# Redesigning a helical minibinder for a Fusobacterium EIIA protein

A tyrosine sits on a loop of the ascorbate-specific PTS system EIIA component from Fusobacterium, close to a run of nonpolar residues and several glutamates. This surface was the target of an 82-residue minibinder. All structures and binding effects described here were predicted by computation, and none was measured.

Target sequence: MLKNAVKGRVNIVENVNDWKEAITLAAKPLVEDGSVENSYIDAMIANVNKFGTYIVIAPKVAMPHSRPEDGVNKNCVSLLKVNEGVLFEGEEEKVYVFFVLGAVNSDSHIETLMELMELIEDEEKIDEIIEAGNVQEIMDLI

Starting binder: QKLSKASRKKIEKRAELNKIGLDLLAEILFGGPIADIAAADDDDDDEVMEKIKKKIKEIIEILQKMLRIQNKYLEQLIKRLQ

The binder's first helix lay against that tyrosine, Tyr54, while its second covered target residues Val56 to Pro59 and the helical surface from Ile110 to Glu123. Each variant added binder mutations to the incumbent, the best design so far.

## p.Lys10Ile, p.Val48Leu, p.Lys55Glu and p.Gln76Ser

Binder Lys10 formed a salt bridge with target Glu92, Lys55 grazed target Ile110, and Gln76 hydrogen-bonded to target Glu123. Val48 had no steady contact. For this variant, predicted affinity relative to the starting design stayed level, and the mutations were dropped.

Ile10 still packed against target Glu92, while Glu55 and Ser76 made only glancing contacts. The two lost polar links appeared dispensable.

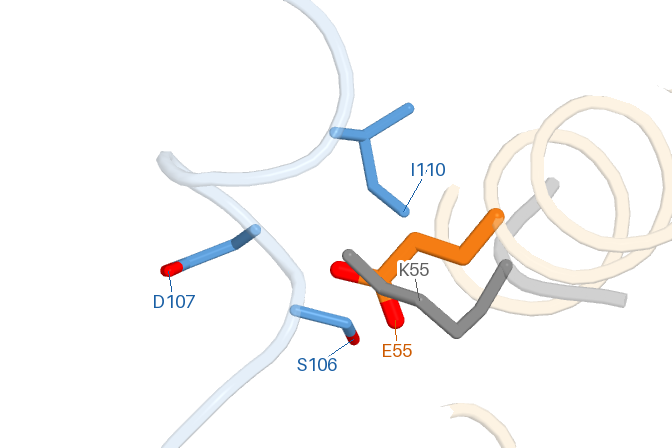
Binder p.Lys55Glu near target Ser106, Asp107 and Ile110, with the old side chain gray, the new one orange and target residues blue. These views use one predicted model apiece and draw its polar contacts as dashes; the discussion ignores those that don't recur across predictions.

## p.Gly31Lys, p.Gly32Met, p.Lys65Leu and p.Tyr73Phe

The binder's two glycines offered almost no contact. Lys65 touched target Met117 and Glu121, and Tyr73 covered target Val56 to Pro59. With these mutations, predicted binding got better, and this variant became the incumbent.

Lys31 paired with target Glu69, and Met32 reached target Val104 to Ser106 and Ile110. Leu65 lay against target Met117 and Glu118, while Phe73 kept the tyrosine's contacts. Adding side chains at the glycines plausibly helped, although no mutation was tested alone.

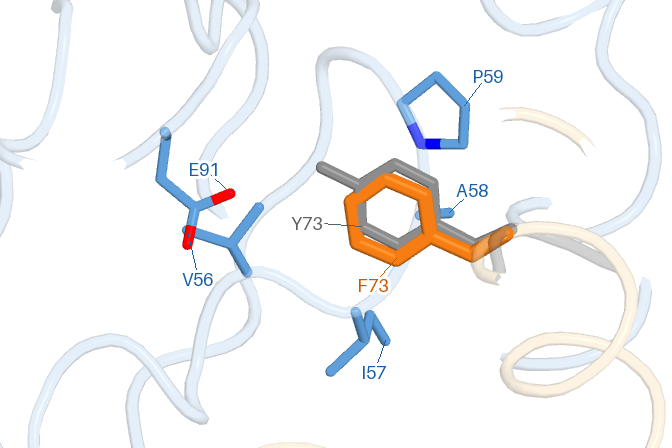
Binder p.Tyr73Phe beside target Val56 to Pro59 and Glu91.

## p.Leu29Lys, p.Glu58Leu, p.Glu61Thr and p.Phe73Arg

Binder Leu29, Glu58 and Phe73 rested on target Leu113, Ile110 and Val56 to Pro59, respectively, while Glu61 grazed target Met114. Due to these mutations, the modelled interaction was severely undermined.

No reliable bound arrangement emerged. Placing charges at two nonpolar contacts was a likely cause.

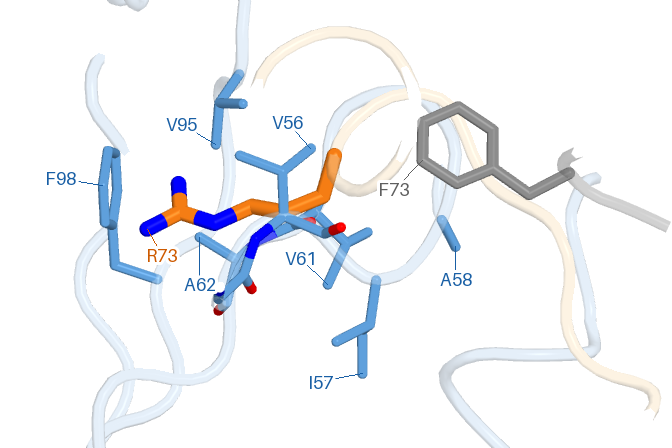
Binder p.Phe73Arg, superimposed on the earlier design's pose, near target Ile55 to Ala58.

## p.Ile37Val, p.Glu58Gln and p.Lys72Arg

Binder Ile37 had no steady partner, Glu58 touched target Ile110, and Lys72 paired with target Glu123. For this set, computed binding was steady, and the incumbent remained.

Gln58 and Arg72 preserved those contacts, as suits conservative replacements. Binder Lys31 lost its salt bridge without evident cost.

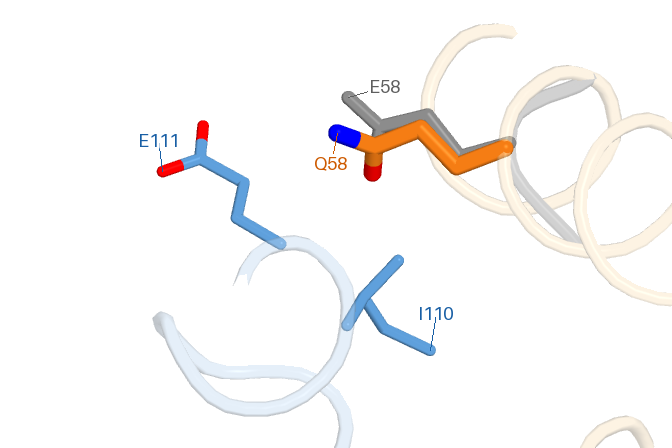
Binder p.Glu58Gln beside target Ile110 and Glu111.

## p.Arg14Gln, p.Leu29Val and p.Phe73Ile

Binder Arg14 linked the target's Val56 backbone and Glu91 carboxylate. Leu29 touched target Leu113, and Phe73 covered the nonpolar loop. For this variant, predicted affinity relative to the incumbent fell sharply.

Gln14 held neither link, Val29 scarcely reached target Leu113, and Ile73 retained only target Ile57 and Ala58. All three replacements were probably too short to do the same work.

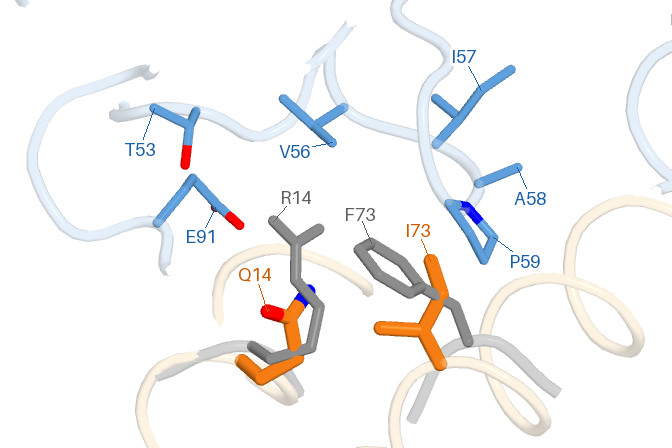
Binder p.Phe73Ile and p.Arg14Gln around target Val56 to Pro59 and Glu91.

## p.Arg14Gln, p.Lys31Arg and p.Ile37Met

Binder Arg14 held target Val56 and Glu91, Lys31 paired with target Glu69, and Ile37 lacked a steady contact. When it came to these mutations, predicted binding got worse.

Arg31 kept the salt bridge and Met37 stayed uninvolved, but Gln14 only brushed the arginine's partners. Losing Arg14 was therefore the likeliest explanation.

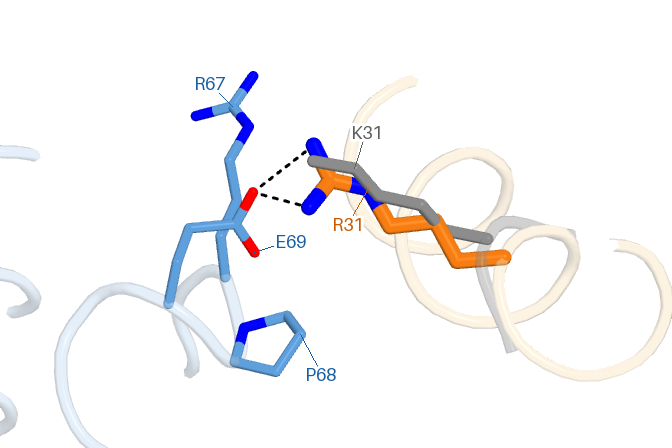
Binder p.Lys31Arg beside target Arg67, Pro68 and Glu69.

## p.Leu17Asn, p.Leu25Glu, p.Pro33Val and p.Lys72Phe

Binder Leu17 lay on target Gly52 to Tyr54, and Leu25 grazed target Leu101. Pro33 touched target Asn105, and Lys72 paired with target Glu123. The modelled interaction was essentially undisturbed by these mutations, which were not kept.

Asn17 and Glu25 hydrogen-bonded to target Thr53 and His65, respectively. These gains may have offset the contact lost at Val33 and the salt bridge lost at Phe72.

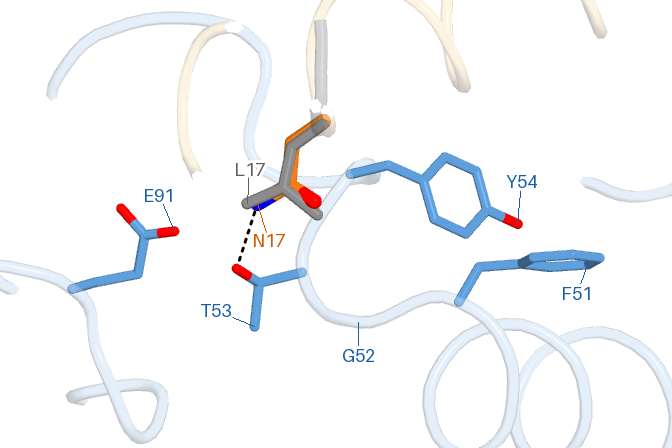
Binder p.Leu17Asn beside target Phe51 to Tyr54.

## p.Gly21Ile, p.Asp36Ser and p.Phe73Arg

Binder Gly21 and Asp36 lightly touched target Tyr54 and Asn105, respectively, while Phe73 covered the nonpolar loop. For this combination, predicted binding was much lower.

Yet Ile21 gained packing on target Tyr54, Ile57 and His65, and Arg73 bonded to the target's Val56 backbone and Glu91. These gains did not explain the result. Crowding at position 21 or the cost of partly burying arginine may have outweighed them.

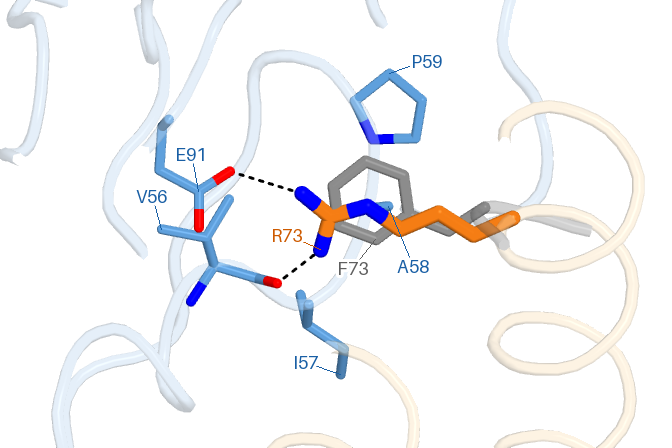
Binder p.Phe73Arg beside target Val56 to Pro59 and Glu91.

## p.Lys13Arg, p.Leu24His and p.Pro33Val

Binder Lys13 had no steady contact, Leu24 packed against target Tyr54 and His65, and Pro33 touched target Asn105. For this variant, predicted affinity rose, making it the new incumbent.

Arg13 hydrogen-bonded to the backbone of target Phe51. His24 packed against target Phe51 and Tyr54 and hydrogen-bonded to the latter, a dual role suited to a polar ring. Val33 made no steady contact, so the other two mutations were the likelier contributors.

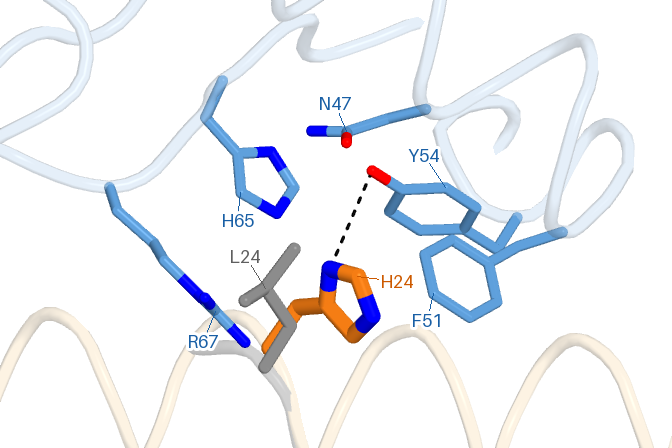
Binder p.Leu24His among target Phe51, Tyr54, His65 and Arg67.

## p.Glu61Lys, p.Leu74Val and p.Gln76Lys

Binder Glu61 grazed target Met114, Leu74 had no steady partner, and Gln76 hydrogen-bonded to target Glu123. With these mutations, computed binding stayed about where it was, and the incumbent stood.

Lys76 formed a salt bridge with the same glutamate, apparently an even exchange. Lys61 and Val74 added no contacts.

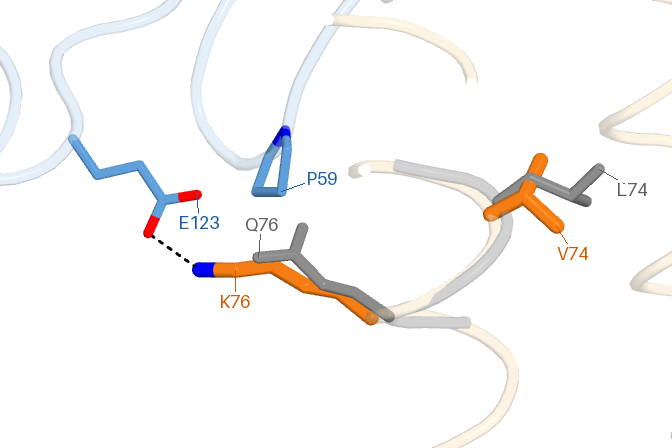
Binder p.Gln76Lys and p.Leu74Val with target Pro59 and Glu123.

## p.Lys10Ile, p.Leu25Phe, p.Lys55Asp and p.Glu61Lys

Binder Lys10 paired with target Glu92, and Lys55 now engaged target Ser106 and Ile110. Leu25 and Glu61 made only light contacts. Due to these mutations, the predicted interaction was greatly undermined.

Phe25 reached target Leu101 and Lys61 paired with target Glu118, but Ile10 and Asp55 disengaged, and binder Arg13 and His24 lost their hydrogen bonds. Since Ile10 and Lys61 had been tolerated before, suspicion fell on bulky Phe25 or short, acidic Asp55.

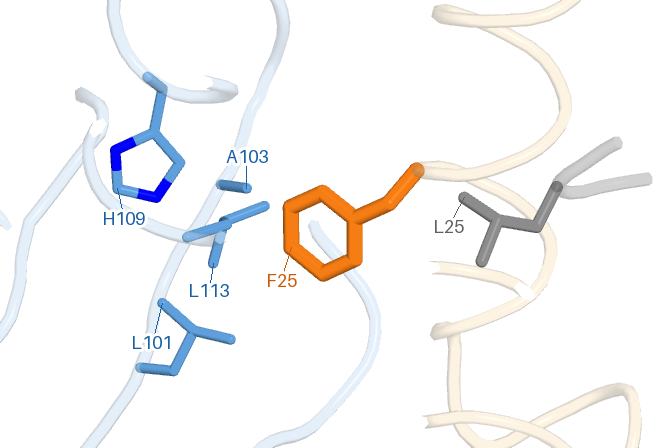
Binder p.Leu25Phe near target Leu101, Ala103, His109 and Leu113, with the old binder superimposed on the new pose.

## p.Asp36Glu, p.Met66Thr, p.Ile69Arg and p.Gln70Thr

Binder Asp36 hydrogen-bonded to target Ser106. Met66 and Ile69 together covered target Ile57, Met117, Ile120 and Glu121, while Gln70 grazed target Ile57. For this set, modelled binding was lower.

Glu36 lost the hydrogen bonds, Thr66 left target Ile57 to Thr70, and Arg69 gave up target Met117 while pairing with target Glu123. The new contacts probably could not repay the lost bonds and added polarity on a hydrophobic surface.

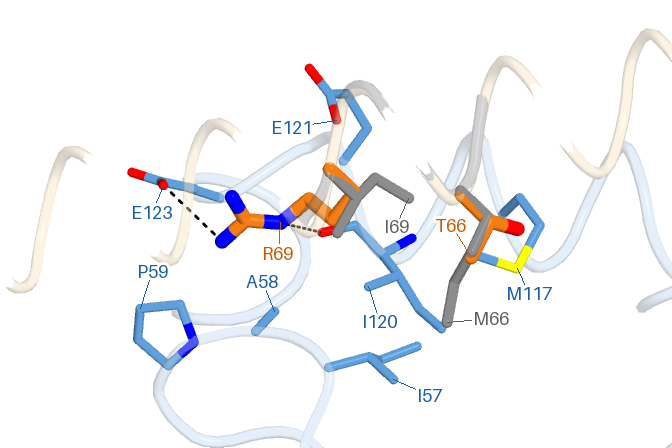
Binder p.Ile69Arg and p.Met66Thr near target Ile57, Met117, Ile120 and Glu123.

## p.His24Met, p.Lys31Val, p.Asp36Leu and p.Ile62Tyr

Binder His24, Lys31 and Asp36 made polar links to target Tyr54, Glu69 and Ser106, respectively. Ile62 sat on target Ile110 and Met114. For this variant, predicted affinity relative to the incumbent fell.

The nonpolar replacements lost all three links, a plausible cause. Tyr62 also shifted toward target Leu113 and Met117, and its effect could not be separated.

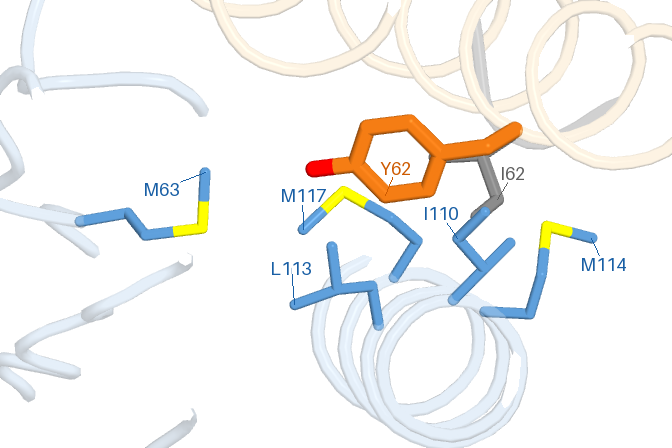
Binder p.Ile62Tyr among target Ile110, Leu113, Met114 and Met117.

## p.Lys10Leu, p.Arg13Ile and p.Arg68Trp

Binder Lys10 and Arg68 paired with target Glu92 and Glu121, respectively, and Arg13 bonded to the target's Phe51 backbone. When it came to these mutations, predicted binding got far worse.

The binder could not be placed with confidence. Removing three positive side chains probably sacrificed both polar links and attraction to the acidic target.

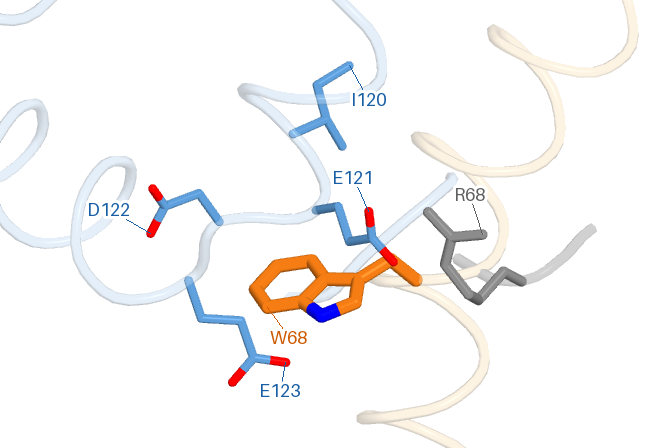
Binder p.Arg68Trp, superimposed on the earlier design's pose, near target Ile120 to Glu123.

## p.Arg14Lys, p.Ile62Leu, p.Arg68His and p.Phe73Leu

Binder Arg14 and Phe73 held the target's Val56 loop, Ile62 touched target Ile110 and Met114, and Arg68 paired with target Glu121. Due to these mutations, the computed interaction was badly undermined.

Lys14 and His68 made hydrogen bonds but no salt bridges. Leu62 left target Ile110, and Leu73 lost target Val56 and Ile57. Several modest chemical changes seemed to add up to a large loss.

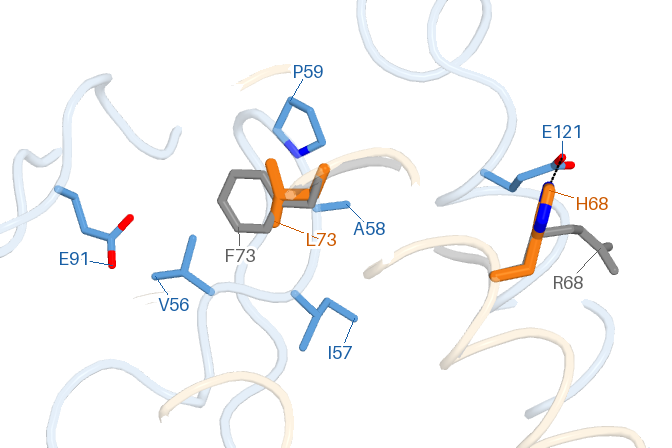
Binder p.Phe73Leu and p.Arg68His with target Val56 to Pro59 and Glu121.

## p.Lys55Arg, p.Ile62Gln, p.Arg68His and p.Gln70Lys

Binder Lys55 and Ile62 both touched target Ile110, Arg68 paired with target Glu121, and Gln70 brushed target Ile57. For this combination, predicted binding was far lower.

No dependable complex was obtained, leaving the cause uncertain. Polar Gln62 facing a hydrophobic patch and the loss of Arg68 were both candidates.

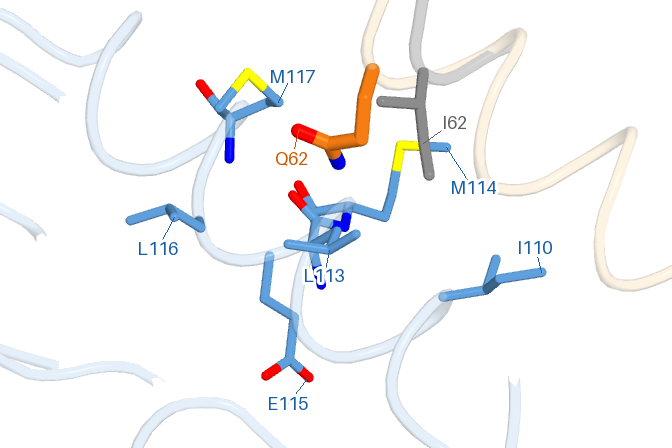
Binder p.Ile62Gln, superimposed on the earlier design's pose, near target Ile110, Leu113, Met114 and Met117.

## p.Arg14Gly, p.Glu27Leu and p.Lys72Ile

Binder Arg14 held target Val56 and Glu91, Glu27 touched target Arg67, and Lys72 paired with target Glu123. For this variant, predicted affinity fell steeply.

Gly14 and Leu27 made no steady contacts, and Ile72 only skimmed its partner. A nonpolar residue at position 72 had been tolerated, so losing Arg14 was a stronger suspect, especially as glycine can loosen a helix.

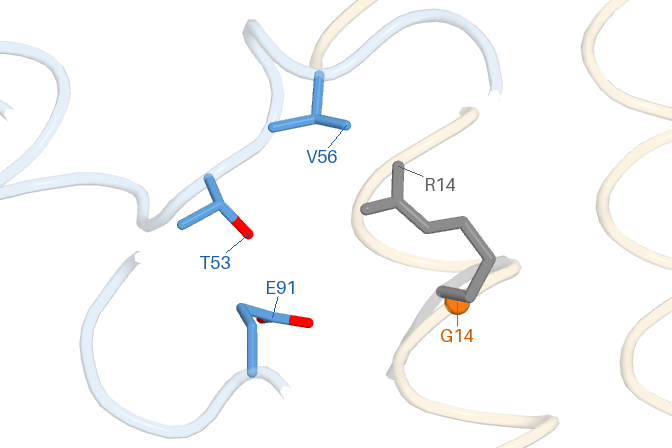
Binder p.Arg14Gly near target Thr53, Val56 and Glu91.

## What the target asked of a binder

The best predicted design carried p.Gly31Lys, p.Gly32Met, p.Lys65Leu and p.Tyr73Phe, followed by p.Lys13Arg, p.Leu24His and p.Pro33Val. It ranked above the start, with a confidently modelled interface.

Final binder: QKLSKASRKKIERRAELNKIGLDHLAEILFKMVIADIAAADDDDDDEVMEKIKKKIKEIIEILQLMLRIQNKFLEQLIKRLQ

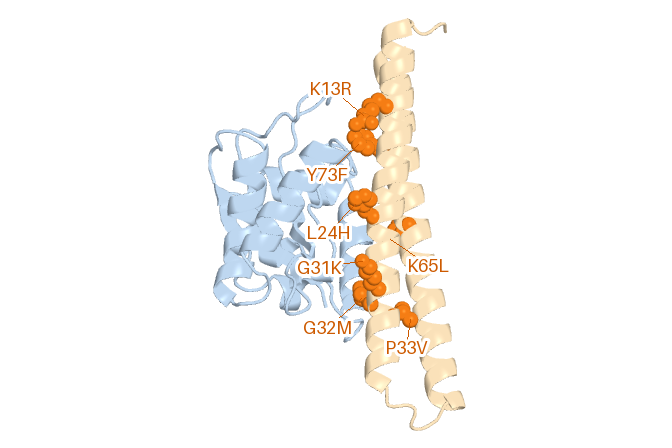
The final complex, with the target pale blue, the binder pale orange and side chains that differ from the start as orange spheres.

The predictions favored arginine at binder position 14, spanning target Val56 and Glu91, and an aromatic ring at 73 over target Val56 to Pro59. They favored nonpolar side chains at binder positions 62, 65, 66 and 69 along the target's Ile110 to Ile120 surface, flanked by binder Arg68 pairing with target Glu121. Binder Arg13 and His24 supplied hydrogen bonds around target Phe51 and Tyr54, while binder Met32, Asp36 and Lys55 engaged the region of target Ser106.

Because mutations came in groups, these assignments remained inferences. Binder positions 72 and 76 appeared tolerant. The predictions argued against shortening Arg14, replacing the ring at 73 with an aliphatic or charged side chain, putting charges on hydrophobic contacts, and removing several polar links at once.